Student: Which surface of the target does this minibinder cover? The target is a redoxin domain-containing protein from Nitrospirota.

Target sequence: MTRSVQLGDERIQLMGQLPCPGDRLTAGFAIPAARLAQEPLRASDLQDGLVVLSTLPNIQKHACLAQIVDLEERSHEQLPGLRIVHVSADHEEHWREVDRFHPNVRAAGYSLCCADEDSRESFVKAFGIGVAGHHQIAHGLFALRDGVFVAVQVPDDQMRPADVKIFLEALLTVEQAERSR

Starting binder sequence: GLLEDLKDLVSYSPESADDPEDLKGWLEYALSAAKEYERQTGDPEGKTFIMNIKNHIKIVSDGDADLADRKYMFKYVHDALYDVYELVKKANQ

Modelled complex:
């Protein structure tokens, strides 16, 4: 199965399969911390509790920062205390600029570019966000409960941030259903 | 209007960052356009863009931006304005 998304005027191909709600994260990886964390992001860190992970091709671009801020602001209102992590293709140096120039970003950032090749490949495959024939990744939003995907969004228009409102509505629906059982 | 302002804003060159007062003036112009874009569209990107431009203006006004900082600020805002300009241009076709 091939998947494509729109980047400007081009269709680009994404490798692999997008995880579906109900799928378990089985990959292993370690993604170096770049901001507000001291240890790498490991797959094991996503195995307990509720966590939202965003993926970002370039945090120096406004669309990536807008996704981060929109996610953090709406999550604070709707799911206070939600654990959020951001993984970008950027070098950790780009994350230092966030602290100086973009004070509205609050959650930990991780640098996929600084990961070893096996971890990078495992990560992009697990989340279905690797761009075919290119070093880059797609924007995405992923929620996991106890290592199981419960909400997933990779937008077709990759020049725009993901639709955080719709993503959080889907997550809230699943979490409310779980509480009613 | 907004399209003409965006067209003008994106025509500025990186040398606009050379003088802090020139950069500040351009950032204030960019802020005005960003506010109008957000008002017209309600785009969540617009709110973040406004906040970041305001932060850049504060850093420049406080005298805290060296040339490298100013070049970063110009590039970030110019790239974002270009993307907004292309969206607004397409909507008017």
């Amino acid at each position: 199965m091939t998947r494509s998304v729109q980047l400007g005027d081009e269709r680009i191909q994404l490798m692999g399969q997008l995880p579906c709600p109900g799928d378990r994260l089985t990959a292993g990886f370690a993604i170096p911390a770049a901001r507000l964390a001291q240890e790498p992001l490991r797959a094991s860190d996503l195995q307990d509790g509720l966590v939202v992970l965003s993926t970002l091709p370039n945090i120096q671009k406004h669309a990536c920062l807008a996704q981060i801020v929109d996610l953090e602001e709406r999550s604070h209102e709707q799911l206070p205390g939600l654990r959020i992590v951001h993984v970008s293709a950027d070098h950790e140096e780009h994350w230092r600029e966030v602290d100086r120039f973009h004070p509205n970003v609050r959650a930990a950032g991780y640098s996929l570019c600084c990961a070893d090749e096996d971890s990078r490949e495992s990560f992009v495959k697990a989340f279905g966000i690797g761009v075919a024939g290119h070093h880059q990744i797609a924007h995405g939003l992923f929620a996991l409960r106890d290592g199981v995907f419960v909400a997933v969004q990779v937008p077709d228009d990759q020049m725009r941030p993901a639709d955080v409102k719709i993503f959080l509505e889907a997550l809230l629906t699943v979490e409310q259903a779980e509480r009613s059982r | 209007g907004l399209l003409e302002d965006l067209k003008d804003l994106v025509s500025y060159s990186p040398e606009s960052a050379d003088d802090p007062e020139d950069l500040k003036g351009w950032l204030e112009y960019a802020l005005s356009a960003a506010k109008e874009y957000e008002r017209q569209t309600g785009d969540p990107e617009g709110k973040t863009f406004i906040m970041n431009i305001k932060n850049h203006i504060k850093i420049v006004s406080d005298g805290d931006a060296d040339l490298a900082d100013r070049k970063y600020m110009f590039k970030y805002v110019h790239d974002a304005l270009y993307d907004v300009y292309e969206l607004v241009k397409k909507a008017n076709q």

Tutor: It covers a helical stretch from His62 to Val69, a neighbouring patch around Arg100, Phe101 and His102, and a loop bearing Arg160 and Pro161. The 93-residue binder meets these mainly with helices 4 and 5. All the structures and outcomes we discuss are computed predictions, plausible but not confirmed by measurement.

Student: What does changing the binder's Glu45 to His, in helix 4, do?

Tutor: Predicted binding stays about the same. Glu45 forms a salt bridge with target Arg160 and a backbone hydrogen bond to His62. Histidine loses both, but still touches Ala66 and Pro161 and reaches Asp70, which may compensate. The starting design remains the parent sequence, the best so far, from which each mutant is made.

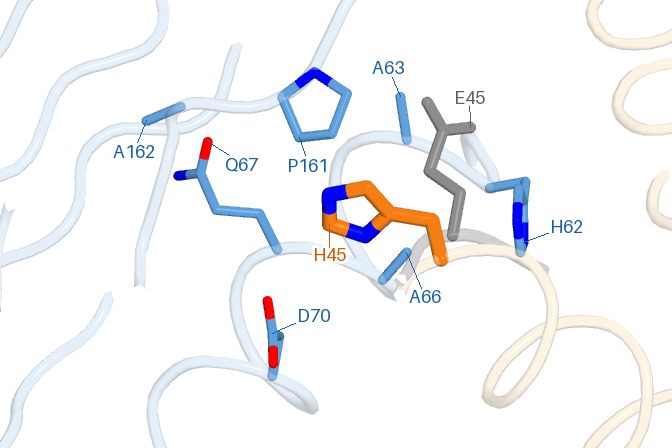
Binder Glu45 to His near target Ala66, Asp70 and Pro161, with the old side chain gray, the new one orange and target residues blue. Only one of the repeated predictions is pictured each time, with dashes for its possible hydrogen bonds; the description keeps to bonds found in a majority of the models.

Student: And Pro44 to Ile in helix 4, with Tyr72 to Gln in helix 5?

Tutor: This mutant is about as likely to bind, by the model, and is not kept. Ile44 rests against target Asp70, which proline only grazes. Gln72 hydrogen-bonds to target Glu97 but gives up tyrosine's contacts with Phe101 and His102, while binder Tyr76 loses hold of target His62. The gains and losses may cancel.

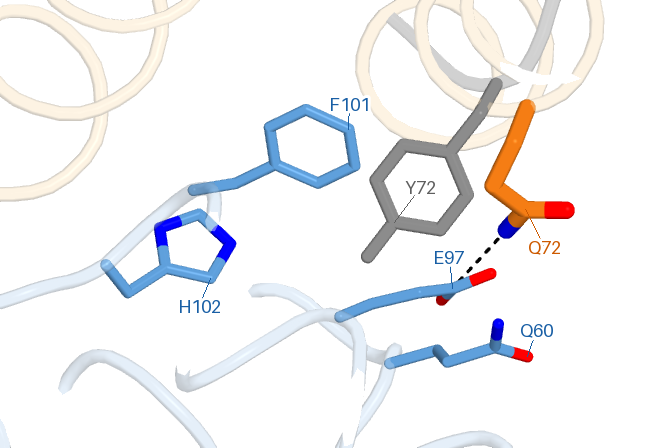
Binder Tyr72 to Gln, with target Glu97, Phe101 and His102.

Student: What about Tyr76 to Asn, further along helix 5?

Tutor: It makes little difference to predicted binding, so Tyr76 stays. The ring lies against target Gln60, His62, Leu65 and His102, and tyrosine hydrogen-bonds to His62. Asparagine instead bonds to the backbone of Gln60, perhaps making up for the lost packing.

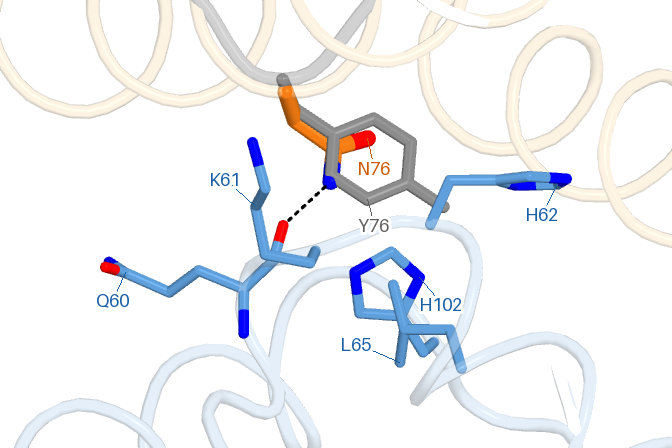
Binder Tyr76 to Asn among target Gln60, His62, Leu65 and His102.

Student: How do Tyr72 to Arg and Leu87 to Glu, both in helix 5, fare together?

Tutor: They give a poorer predicted binder and are dropped. In the parent sequence, Tyr72 touches target Glu97 and Phe101 and hydrogen-bonds to His102, while Leu87 just brushes Arg160. The mutant cannot be placed reliably on the target, so there are no new contacts to explain the decline, and either substitution could be responsible.

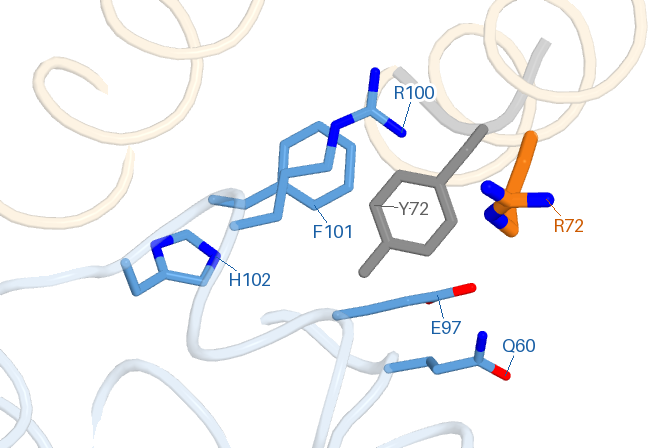
Binder Tyr72 to Arg beside target Glu97, Arg100, Phe101 and His102.

Student: What happens with Ile59 to Met, in helix 4?

Tutor: It is predicted to improve binding. Isoleucine touches target Phe101, whereas methionine reaches Arg100 too. Binder Asp64 also gains a salt bridge with Arg100, although binder His56 slips off Phe101. A longer, unbranched side chain probably fits more easily along the ring and arginine's hydrocarbon stem. Met59 joins the parent sequence.

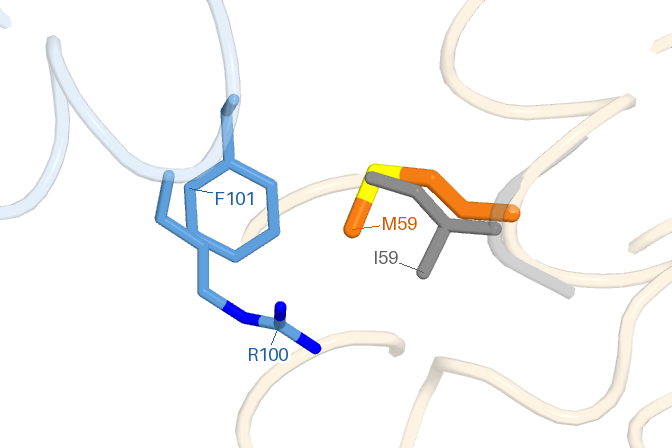
Binder Ile59 to Met, with target Arg100 and Phe101.

Student: And Phe49 to Asn, in the same helix?

Tutor: That mutant is far less likely to bind, by the model, and is discarded. Phenylalanine lies against target His62, which the small, polar asparagine hardly reaches. Binder Thr48 loses its packing there, and Tyr76 and the Glu45 backbone lose their hydrogen bonds. New bonds to His62 from binder Glu45 and Asp83 apparently cannot replace a nonpolar cover over the ring.

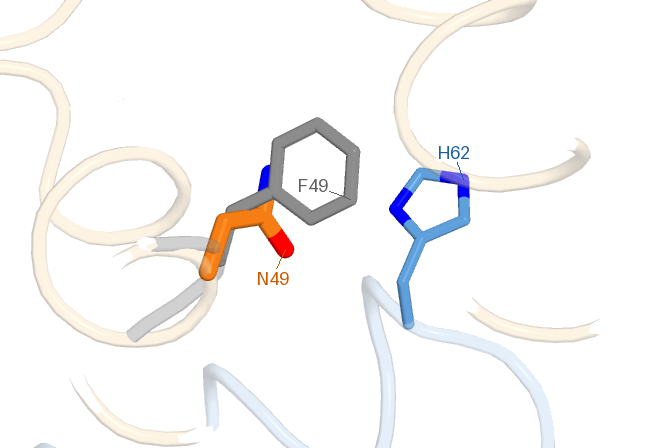
Binder Phe49 to Asn next to target His62.

Student: What about Phe49 to Leu?

Tutor: Predicted binding is essentially unchanged, and the parent sequence keeps Phe49. Leucine also sits against target His62. Compared with asparagine, this suggests that the position needs hydrophobic bulk, which need not be aromatic.

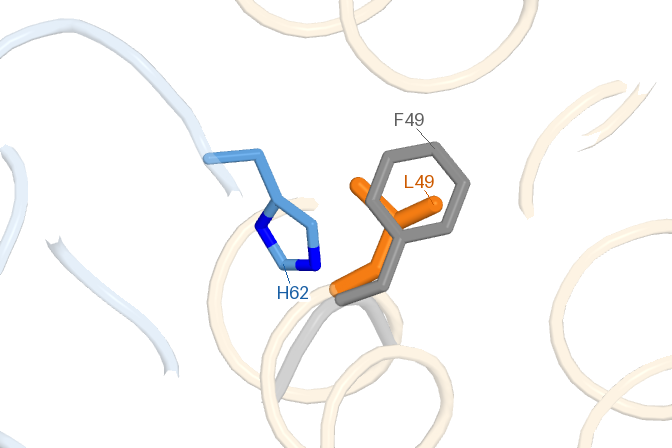
Binder Phe49 to Leu next to target His62.

Student: What does Asp69 to Tyr, in helix 5, do?

Tutor: It is predicted to impair binding severely, so Asp69 stays. Aspartate forms a salt bridge with target Arg100 and touches Phe101. With tyrosine, the model finds no trustworthy arrangement of the complex. Losing the charge or crowding the site could be the cause, but neither can be confirmed from contacts.

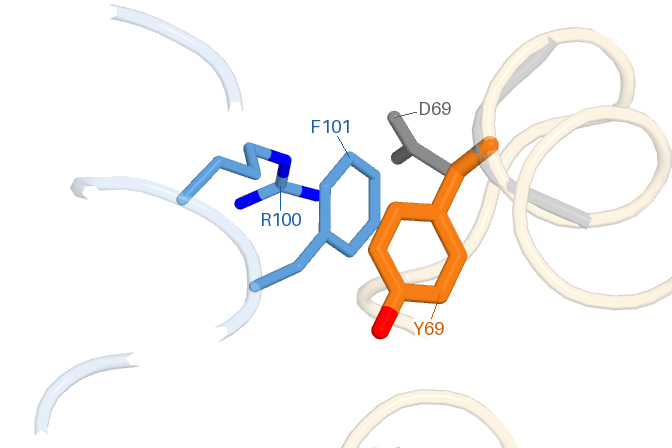
Binder Asp69 to Tyr, laid onto the parent sequence's pose, with target Arg100 and Phe101.

Student: How about Glu45 to Met?

Tutor: The mutant is a far better predicted binder and becomes the parent sequence. Methionine keeps the backbone hydrogen bond to target His62 and the contact with Pro161, and trades Ala66 and the Arg160 salt bridge for packing against His62. Elsewhere, binder Pro44 meets target Asp70, and target Lys61 gains a salt bridge with binder Asp83 while escaping the like charge of binder Lys75. A flexible, nonpolar chain may suit the space between the histidine and proline rings better than either glutamate or histidine does.

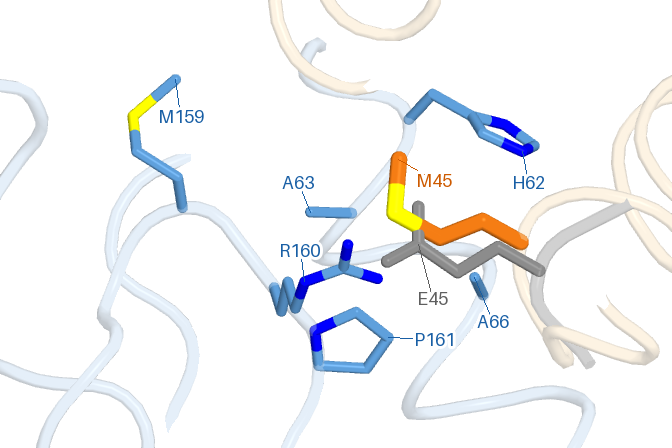
Binder Glu45 to Met among target His62, Ala66, Arg160 and Pro161.

Student: And Tyr76 to Ser?

Tutor: By the model, binding becomes much less likely, so Tyr76 is retained. Serine makes no lasting contact with the target, where tyrosine spans Gln60, His62, Leu65 and His102. It may be too short to make the backbone hydrogen bond that asparagine offers, although those mutants come from different parent sequences.

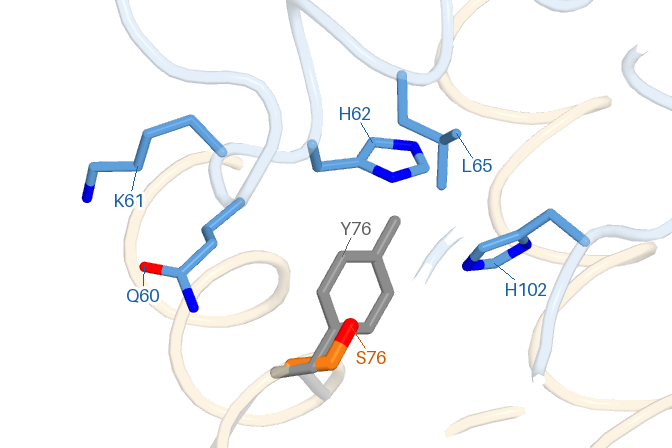
Binder Tyr76 to Ser, with target Gln60, His62, Leu65 and His102.

Student: What comes of Met45 to Glu together with Leu87 to Glu?

Tutor: A much poorer predicted binder, which is set aside. Both glutamates form salt bridges with target Arg160, replacing methionine's packing against His62 and leucine's against Arg160. Binder Pro44, Tyr76 and Asp83 also lose their respective contacts with target Asp70, Gln60 and Lys61. Undoing Met45 plausibly explains much of this, given its effect alone, and the share due to Glu87 is unknown. Extra salt bridges need not make a better interface, since charged groups pay a price for leaving water.

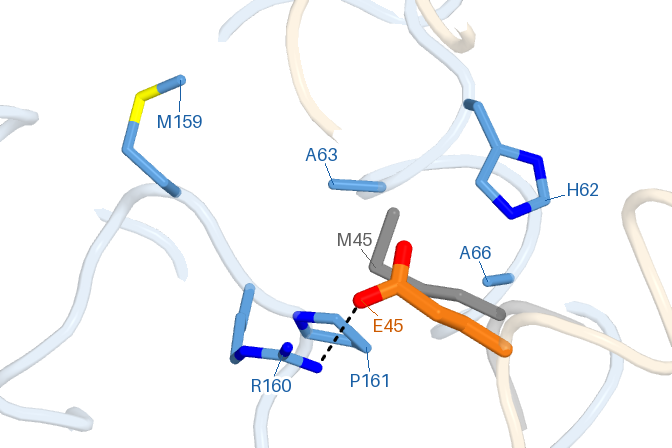
Binder Met45 to Glu near target His62, Ala66, Arg160 and Pro161.

Student: What about Tyr37 to Asp in helix 3, with Asp64 to Gln in the loop between helices 4 and 5?

Tutor: Together they are predicted to impair binding greatly, and neither is kept. Tyr37 only skims target Arg160, and aspartate there has no stable partner on the target. Gln64 preserves the backbone hydrogen bond to target Arg100 but removes a negative charge near it. More distant contacts go too, including binder Lys47's salt bridge with target Glu73. The modest local changes do not explain so large a drop, or show which substitution causes it.

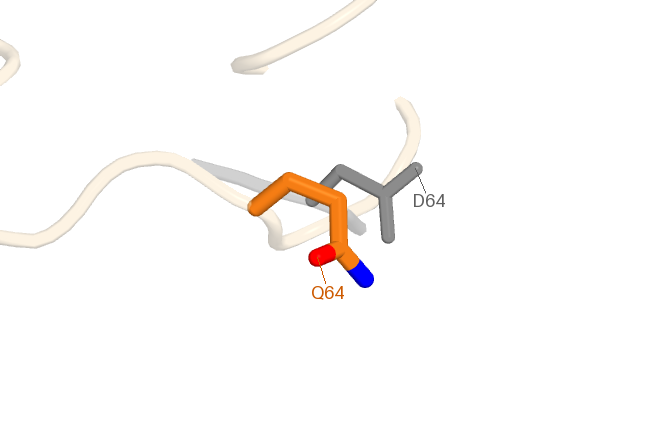
Binder Asp64 to Gln, with no target residue close enough to be drawn.

Student: And Phe49 to Leu with Asn52 to Val, both in helix 4?

Tutor: This mutant is more likely to bind, by the model, and both substitutions enter the parent sequence. Leu49 stays against target His62 and adds a backbone hydrogen bond to it. Val52 replaces a hydrogen bond to target His102 with nonpolar packing, and binder Thr48 now reaches target Leu65. Leucine alone is neutral in an earlier parent sequence, which points to valine or the combination, but no mutant isolates valine.

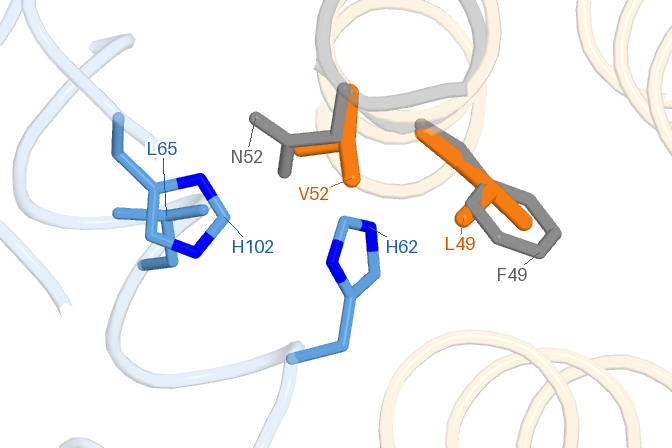
Binder Phe49 to Leu and Asn52 to Val, with target His62, Leu65 and His102.

Student: How do Tyr72 to Phe and Leu87 to Asn do?

Tutor: They give a comparable predicted binder and are not carried forward. Phe72 still touches target Glu97 and Phe101 but lacks the hydroxyl that bonds to His102, and Asn87 scarcely reaches Arg160, where leucine rests. Binder Leu49's backbone bond and Asp83's salt bridge also disappear, so none of these lost contacts seems essential.

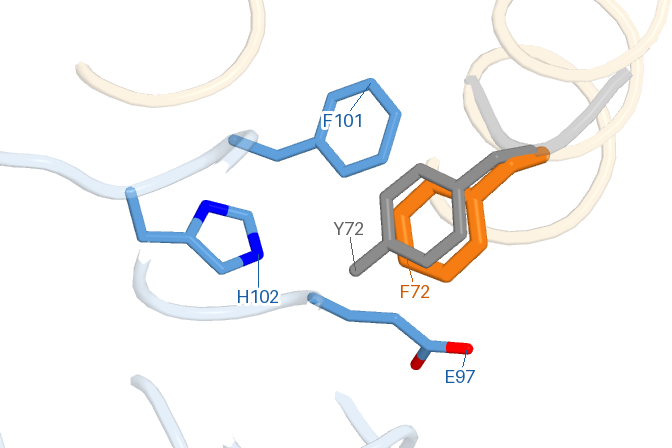
Binder Tyr72 to Phe beside target Glu97, Phe101 and His102.

Student: What does Lys90 to Arg, near the end of helix 5, do?

Tutor: It leaves predicted binding about level, so Lys90 stays. Lysine just grazes target Gly8, whereas arginine forms a salt bridge with Asp157. Meanwhile, binder Met51 loses contact with target Val69. A charge pair at the rim, probably exposed to water, may add little.

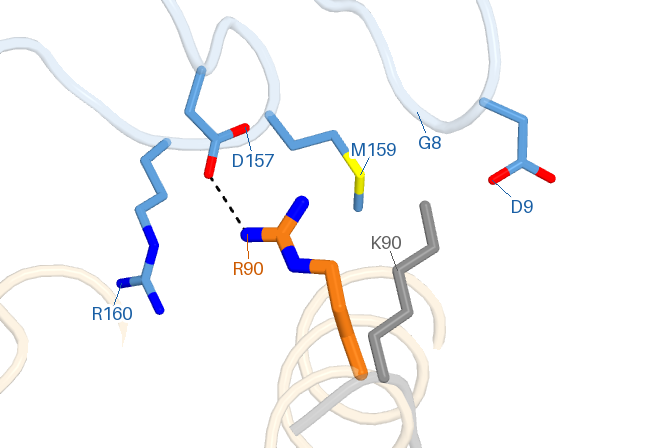
Binder Lys90 to Arg near target Gly8, Asp9 and Asp157.

Student: And Met59 to Gln with Tyr72 to Met?

Tutor: The model finds binding neither more nor less likely, and the parent sequence stands. Gln59 keeps the contact with target Phe101 and hydrogen-bonds to its backbone. Met72 retains the packing against Glu97 and Phe101 without the bond to His102, which binder Asn55 now supplies. Length and flexibility may matter more than hydrophobicity at position 59, though the paired change leaves that uncertain.

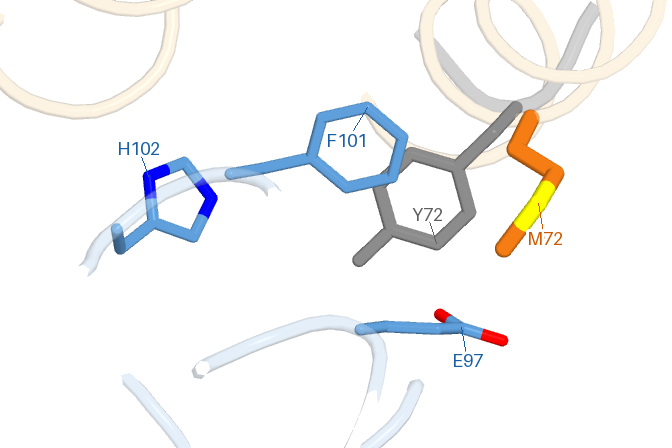
Binder Tyr72 to Met, with target Glu97, Phe101 and His102.

Student: Which design is best overall?

Tutor: The one combining Glu45 to Met, Phe49 to Leu, Asn52 to Val and Ile59 to Met. It is a far better predicted binder than the start, and its interface is modelled with confidence.

Final binder sequence: GLLEDLKDLVSYSPESADDPEDLKGWLEYALSAAKEYERQTGDPMGKTLIMVIKNHIKMVSDGDADLADRKYMFKYVHDALYDVYELVKKANQ

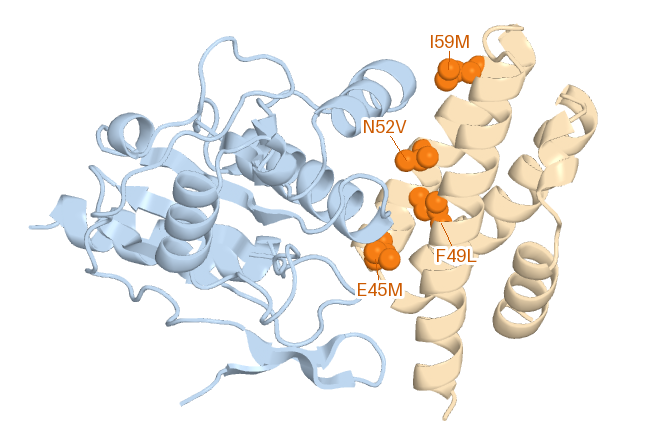
The whole final complex, with the target pale blue, the binder pale orange and the side chains that differ from the start as orange spheres.

Student: So what does this target want from a binder?

Tutor: Around target His62, the predictions favor nonpolar cover: methionine at binder position 45 and leucine or phenylalanine at 49, supported by Thr48 and Tyr76. Asparagine is tolerated at 76 in the starting design. Against target His102, they favor valine at 52, at least alongside Leu49.

At target Arg100 and Phe101, they favor a long, flexible side chain at binder position 59 and aspartate at 69. Position 72 accepts tyrosine and, in paired substitutions, phenylalanine, methionine or glutamine.

In the binder, the predictions argue against asparagine at 49, serine at 76, tyrosine at 69 and a return to glutamate at 45, as well as Arg72 with Glu87 and Asp37 with Gln64. Overall, they favor close packing around the target's histidines and Phe101, with a negative charge kept beside Arg100, over extra salt bridges to Asp157 or Arg160.